# Substitutions in a nanobody designed against a META domain-containing protein

The target was a META domain-containing protein from Aestuariicella.

Target sequence: MARQIIPTTCLLALVLGGGCTMKDDAQSAQTLSGVWHVDYIEGRGVIDNSPAHYQFHADNQLSGHATCNQFSGAYSVEQGEITIGELATTRKMCPPALMEQEQRLLEALKRVKRWKTDNGLMYLFDANGAELFRGGPWNK

Starting nanobody, numbered sequentially along the chain: QVQLQESGGGLVQAGGSLRLSCAASGSNLYILTAGWYRQAPGKQREFVAISMDEITYYAGSVKGRFTISRDNAKNTVYLQMNSLEPEDTAVYYCNVEDIFNDYWGQGTQVTVSA

A model of the two together, with the target as the first chain:
Amino acid sequence: MARQIIPTTCLLALVLGGGCTMKDDAQSAQTLSGVWHVDYIEGRGVIDNSPAHYQFHADNQLSGHATCNQFSGAYSVEQGEITIGELATTRKMCPPALMEQEQRLLEALKRVKRWKTDNGLMYLFDANGAELFRGGPWNK
Amino acid sequence: QVQLQESGGGLVQAGGSLRLSCAASGSNLYILTAGWYRQAPGKQREFVAISMDEITYYAGSVKGRFTISRDNAKNTVYLQMNSLEPEDTAVYYCNVEDIFNDYWGQGTQVTVSA
Repeated sequence: MARQIIPTTCLLALVLGGGCTMKDDAQSAQTLSGVWHVDYIEGRGVIDNSPAHYQFHADNQLSGHATCNQFSGAYSVEQGEITIGELATTRKMCPPALMEQEQRLLEALKRVKRWKTDNGLMYLFDANGAELFRGGPWNK
Repeated sequence: QVQLQESGGGLVQAGGSLRLSCAASGSNLYILTAGWYRQAPGKQREFVAISMDEITYYAGSVKGRFTISRDNAKNTVYLQMNSLEPEDTAVYYCNVEDIFNDYWGQGTQVTVSA
């Protein structure tokens, strides 16, 4: 009786070929997940009751609220580094204080390259390690 | 899925008052921001009022005359318009946002006669 032979070498090749890159990307995506309030932009606190928030979706889409308008765009993660593509926004007008914060948020967002979570807070950084955003999870 | 229904518009004499209502349908809607915009014929849509929870902002032309408020239990946004002037004549649009989406009403006409 001939038994079906499954070559053991395929299992070893799969382990060697996938381990480093796929594991790192999966851990990175898990730590980015969720909706994050924007509490600080470049060390400056946001306006009272600011609605600003963002979400990096698993399908490589970024969406959020920039204070007055909503935004969306594509992103990618390679070797722990975020690259954010061009952002589309809605086009309503708000009072100057909201529009000024929105501009600061959108300009800083274009420069995001790295992130970390620490004590339940999300931190986003530029390529040089300068803090661009800090905020807690959106609880509601 | 979420729809906004404005009401309370109409014709009123200068110096009069109107109260606009904007009812949002949706059992799971949490209003993040709410606002009112208006558009007169041949003009761009302009900001009137916004509510971000307890904090409110108004256009300079309506400050002191108009009041935005909301009843989160009823998912309803209001605009109380006092001391109306002919220059307030426009279609008024309700805007409501939740965490993910931006919703607009169909508009309600306000006409202020001299």

All structures and binding effects described here were computed, and none was measured.

## D102E

D102E, in CDR3, improved predicted binding and gave the first new lead. Both Asp102 and Glu102 formed a salt bridge with the target's Lys92. The contacts alone did not explain the gain, although the longer glutamate may have reached the lysine more comfortably.

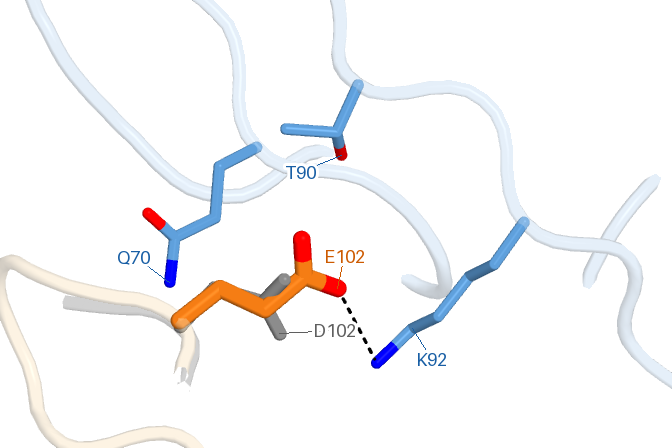
D102E near target Gln70, Thr90 and Lys92, with the old side chain gray, the new one orange and target residues blue. Dashes in these pictures mark polar contacts in a single prediction; the discussion ignores those that don't recur across predictions.

## E102L

E102L was strongly disfavored by the calculation, and Glu102 was kept. Leucine rested against target Thr90 but could not form the salt bridge with Lys92. Nonpolar contact was apparently a poor replacement for a negative charge here.

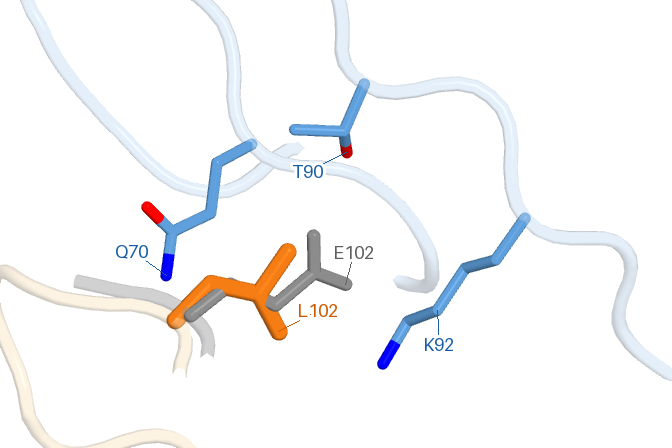
E102L beside target Gln70, Thr90 and Lys92.

## M52Q and N95D

Combining M52Q in CDR2 with N95D in CDR3 sharply reduced predicted binding, and neither was retained. In the current lead, Met52 lay against target Pro51 and hydrogen-bonded through its backbone to Asn49, while Asn95 hydrogen-bonded to target Lys92. The variant could not be placed reliably on the target, and the loss could not be assigned to either substitution.

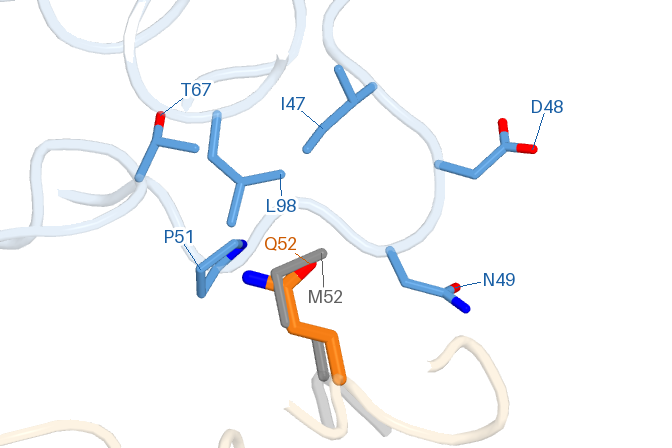
M52Q among target Ile47, Asp48, Asn49, Pro51, Thr67 and Leu98.

## T33M

With T33M in CDR1, predicted binding was essentially unchanged, so Thr33 stayed. Threonine had packed against target Pro51, whereas methionine only grazed Pro51, His65, Thr67, Lys92, Cys94 and Leu98. The binder's Ile50 picked up contact with Cys94, without any net benefit.

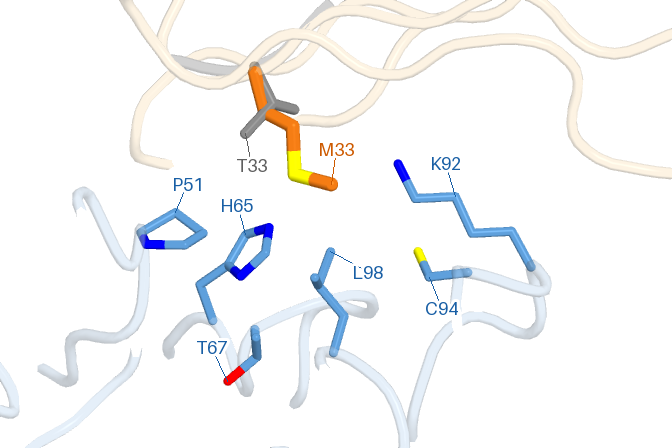
T33M with target Pro51, His65, Thr67, Lys92, Cys94 and Leu98.

## Y57R

The predicted effect of Y57R in CDR2 was strongly negative, and the design was dropped. Tyr57 had covered target Pro95 and the helical Leu98, but arginine yielded no dependable model of the complex. A flexible, charged side chain was probably ill suited to this nonpolar patch.

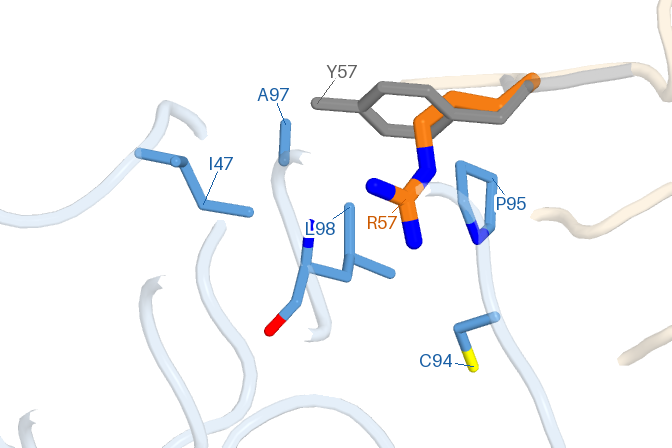
Y57R laid onto the earlier design's pose, near target Ile47, Cys94, Pro95, Ala97 and Leu98.

## Y57I

Y57I also greatly reduced predicted binding, leaving Tyr57 in place. The binder's position on the target was again uncertain. Because isoleucine is nonpolar, hydrophobicity alone seemed insufficient, and covering target Pro95 and Leu98 may have required the reach and flat face of the ring.

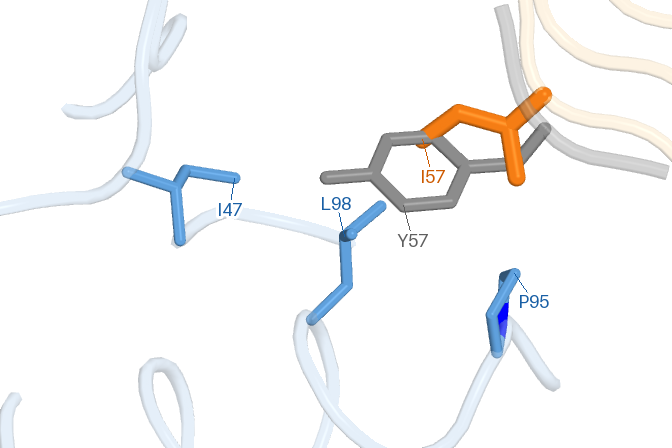
Y57I near target Ile47, Pro95 and Leu98.

## M52L

The modelled interface improved with M52L, which was carried forward. Leu52 preserved the backbone hydrogen bond to target Asn49 and the packing against Pro51. It also packed against Asn49 and regained a Leu98 contact that methionine had made in the starting design. The branched, less flexible side chain may have fitted this site more snugly.

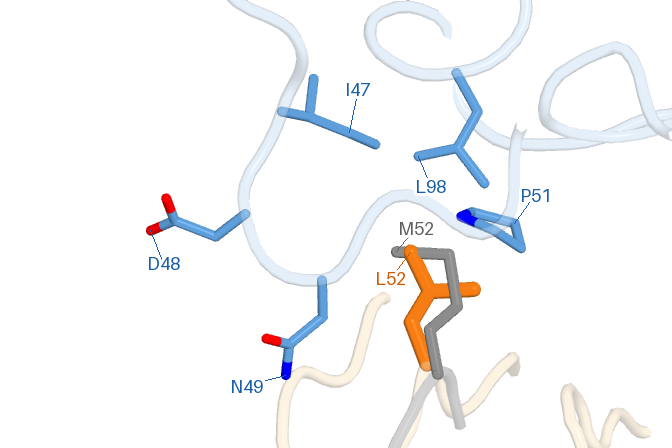
M52L among target Ile47, Asp48, Asn49, Pro51 and Leu98.

## Y30E and F100Y

Y30E in CDR1 and F100Y in CDR3 were together favored by the calculation, and both entered the current lead. Residue 30 only brushed target Lys140 before and after. Phe100 had packed against target Val35, whereas Tyr100 hydrogen-bonded to Gln55, plausibly through its added hydroxyl. The binder's Ile99 also gained contact with Val35, and Glu102 with Thr90. Neither substitution was tested alone, so the gain belonged to the pair.

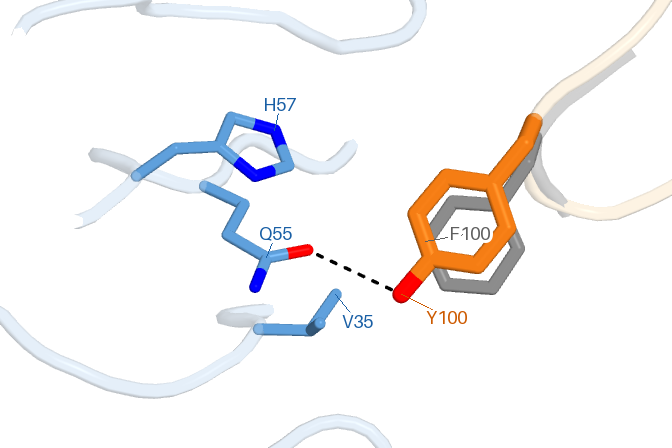
F100Y near target Val35, Gln55 and His57.

## L52M and E102D

Reverting two positions with L52M and E102D reduced predicted binding, and the current lead stood. Met52 still met target Pro51 and Leu98 but lacked the backbone hydrogen bond to Asn49. Asp102 kept the Lys92 salt bridge but missed Thr90. The binder's Ile50 and Ile55 also lost contact with Leu98 and Asp48, respectively. The result agreed with the earlier separate gains from leucine and glutamate.

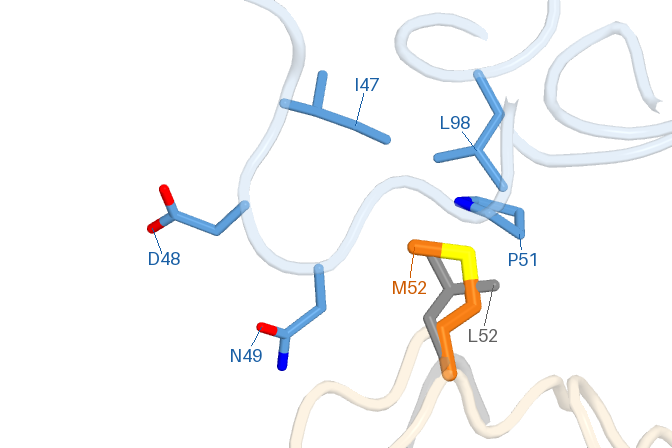
L52M beside target Ile47, Asp48, Asn49, Pro51 and Leu98.

## L52M and D53I

The modelled interface deteriorated when L52M was paired with D53I in CDR2, and both were discarded. Residue 53 made only marginal contact with target Asn49 as either aspartate or isoleucine. Met52 again lacked the backbone bond to Asn49, and the binder's Ile50 lost target Leu98. These recurring losses suggested a role for methionine, although the effect of D53I was not isolated.

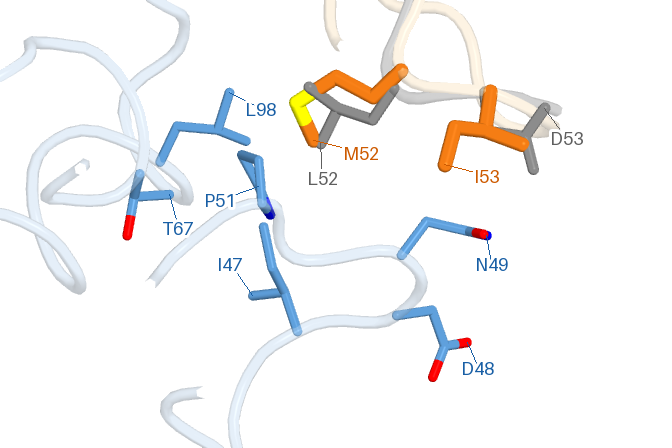
L52M and D53I near target Ile47, Asp48, Asn49, Pro51, Thr67 and Leu98.

## N95Q

N95Q had a negative predicted effect, so Asn95 remained. Glutamine still packed against target Lys92 but lost the hydrogen bond to it. The salt bridge from the binder's Glu102 to Lys92 also disappeared, as did the contacts of Ile50 and Leu52 with target Leu98. The longer side chain may have crowded the lysine and unsettled the surrounding interface.

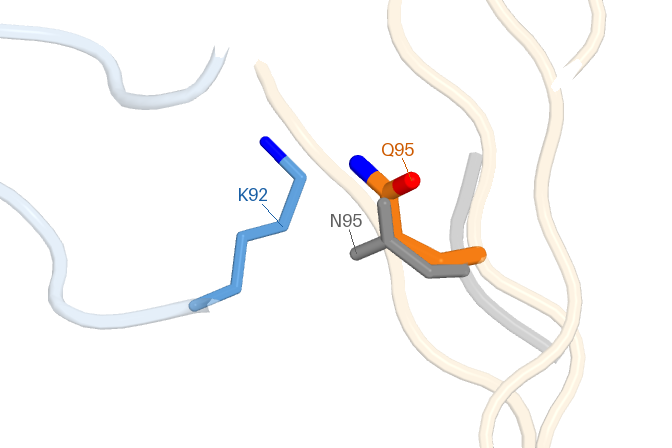
N95Q next to target Lys92.

## Y100D and N101H

Y100D with N101H, both in CDR3, left predicted binding about the same and was not adopted. Asp100 gave up the hydrogen bond to target Gln55 and came only into faint contact with Gln70. His101 maintained the backbone hydrogen bond that Asn101 had made to Gln70. The Gln55 bond therefore appeared dispensable, unless histidine compensated for its loss.

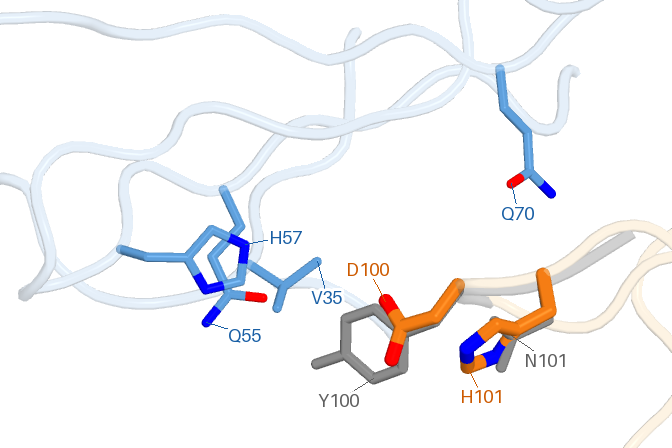
Y100D and N101H with target Val35, Gln55, His57 and Gln70.

## I99M

Predicted binding was reduced by I99M in CDR3, and isoleucine was retained. Both residues packed against target Val35, His53 and Trp138 and made a backbone hydrogen bond to His53, so the contacts did not account for the difference. The stiffer, β-branched isoleucine may have held the loop in a better shape.

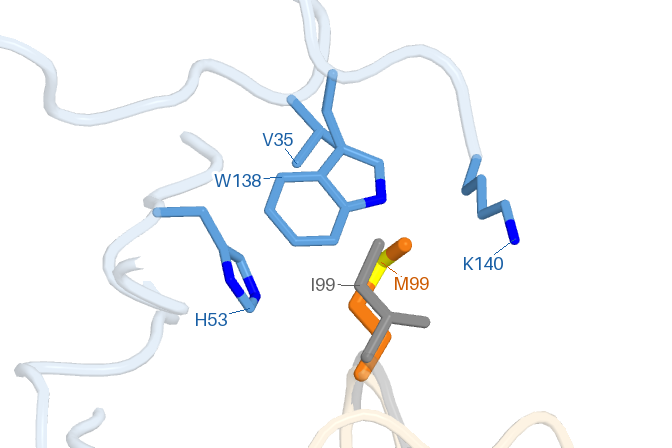
I99M among target Val35, His53, Trp138 and Lys140.

## N95V

The predicted effect of N95V was roughly neutral, and the current lead was kept. Valine made no persistent contact with the target, giving up both the hydrogen bond and the packing that Asn95 had with Lys92. This suggested that the cost of glutamine had come more from its length than from the missing bond.

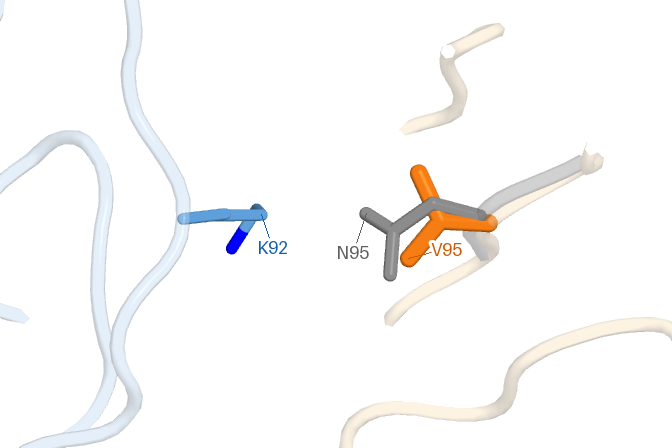
N95V next to target Lys92.

## I50F and L52Y

The CDR2 pair I50F and L52Y caused the modelled interface to deteriorate markedly and was rejected. Phe50 kept contact with target Leu98 and added Cys94. Tyr52 left Asn49, Pro51 and Leu98 to pack against His53, His65 and Trp138, with a hydrogen bond to His53.

The binder shifted on the target. Its Asp53 reached Lys140, and its Tyr57 met Ile47 and hydrogen-bonded to the Asp48 backbone. However, Leu32 and Thr33 both lost target Pro51, and Leu32 also lost Trp138. The two rings together were probably too bulky for the original arrangement.

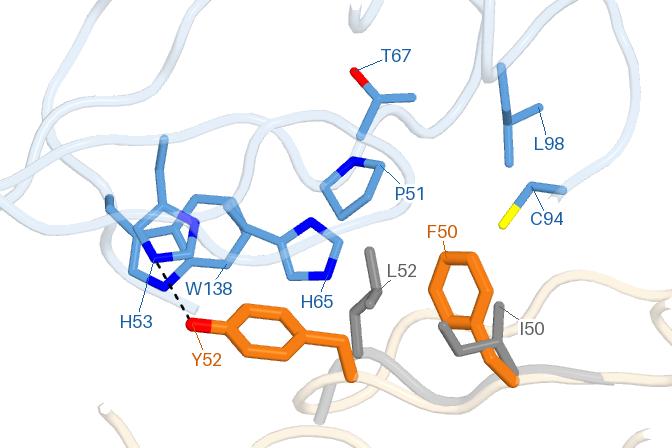
L52Y and I50F, with the old binder laid onto the new pose, near target Pro51, His53, His65, Thr67, Cys94, Leu98 and Trp138.

## N101Y

N101Y made no appreciable difference to predicted binding, and Asn101 stayed. Tyrosine preserved the hydrogen bond to target Gln70, as histidine had. Since that bond came from the binder's backbone, the identity of the side chain probably mattered little.

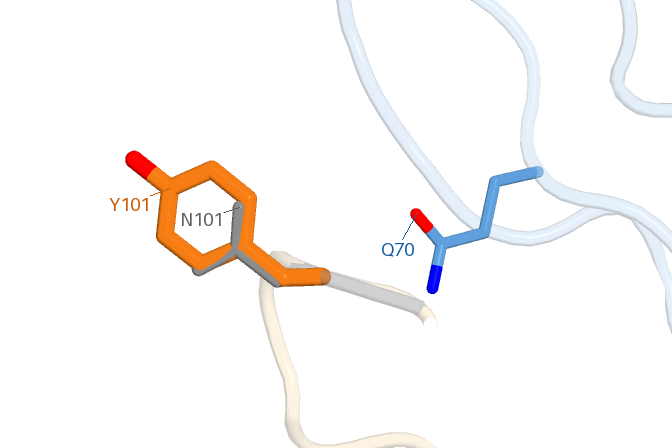
N101Y beside target Gln70.

## L32I

The calculation neither favored nor disfavored L32I in CDR1, so leucine was kept. Ile32 retained contact with target Trp138 but not Pro51. Elsewhere, the binder's Leu52 gained packing against Asn49 and its Glu102 lost Thr90. These small changes may have offset one another.

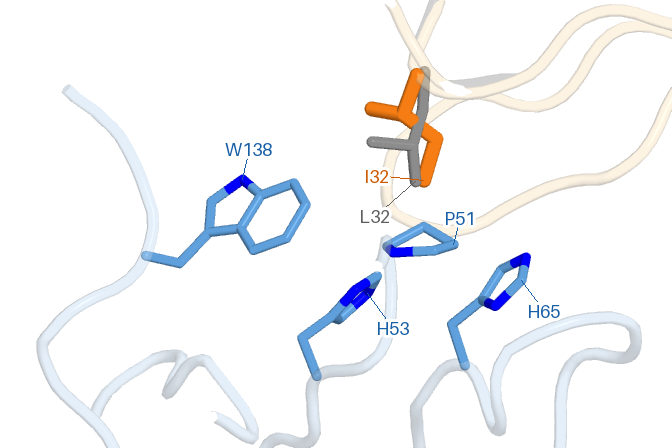
L32I near target Pro51, His53, His65 and Trp138.

## I99P

I99P was heavily disfavored by the calculation and was not carried forward. No reliable bound arrangement emerged, whereas Ile99 had engaged target Val35, His53 and Trp138. Proline restricts the backbone and lacks an amide hydrogen, which may have disrupted both this packing and the backbone hydrogen bond to His53.

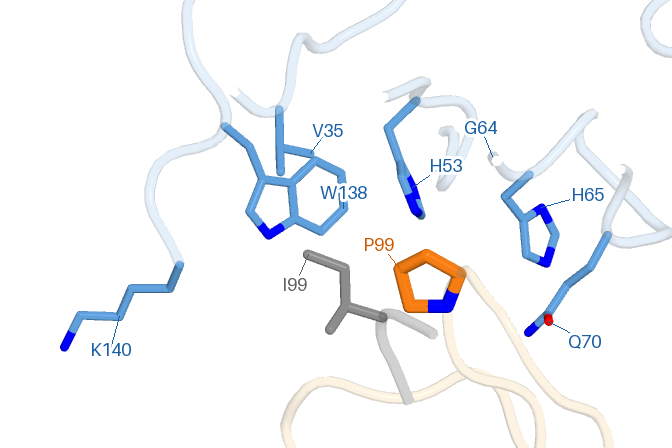
I99P laid onto the earlier design's pose, near target Val35, His53, Gly64, His65, Gln70, Trp138 and Lys140.

## Final design

The best design carried Y30E, M52L, F100Y and D102E. Its predicted binding was greatly improved over the start, and its interface was modelled with confidence.

Final sequence: QVQLQESGGGLVQAGGSLRLSCAASGSNLEILTAGWYRQAPGKQREFVAISLDEITYYAGSVKGRFTISRDNAKNTVYLQMNSLEPEDTAVYYCNVEDIYNEYWGQGTQVTVSA

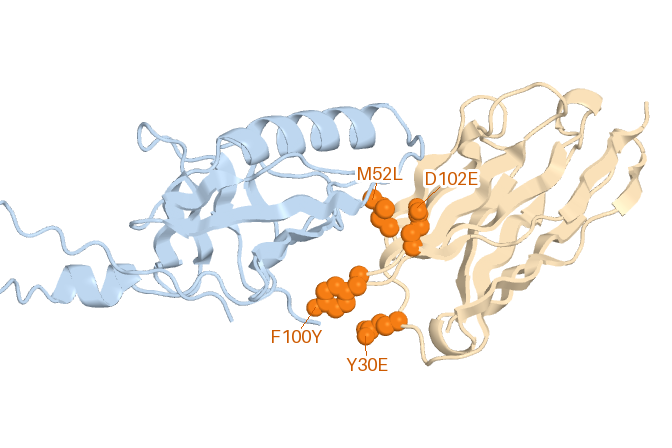
The whole final complex, with the target pale blue, the binder pale orange and side chains that differ from the start as orange spheres.

## What the predictions favored against this target

The predictions favored an acidic side chain at binder position 102, facing target Lys92, with glutamate ahead of aspartate and far ahead of leucine. The binder's Glu97, Tyr37 and Trp104 also engaged Lys92, and Glu97 hydrogen-bonded to His65 and Gln70, but these positions were never varied. Nearby, position 95 accepted compact asparagine or valine better than glutamine.

Nonpolar target surfaces called for closely fitting side chains. The calculation favored Tyr57 over Pro95 and Leu98, Leu52 against Pro51 and Leu98, and Ile99 against Val35, His53 and Trp138. Binder positions 32, 33 and 101 tolerated the replacements tried. Glu30 and Tyr100 were favored as a pair, with no evidence that either was essential.

The changes to avoid, according to the predictions, were removing the charge at 102, replacing the ring at 57 with arginine or isoleucine, and placing methionine or especially proline at 99. Introducing aromatic rings at both 50 and 52, or combining Gln52 with Asp95, was also strongly disfavored.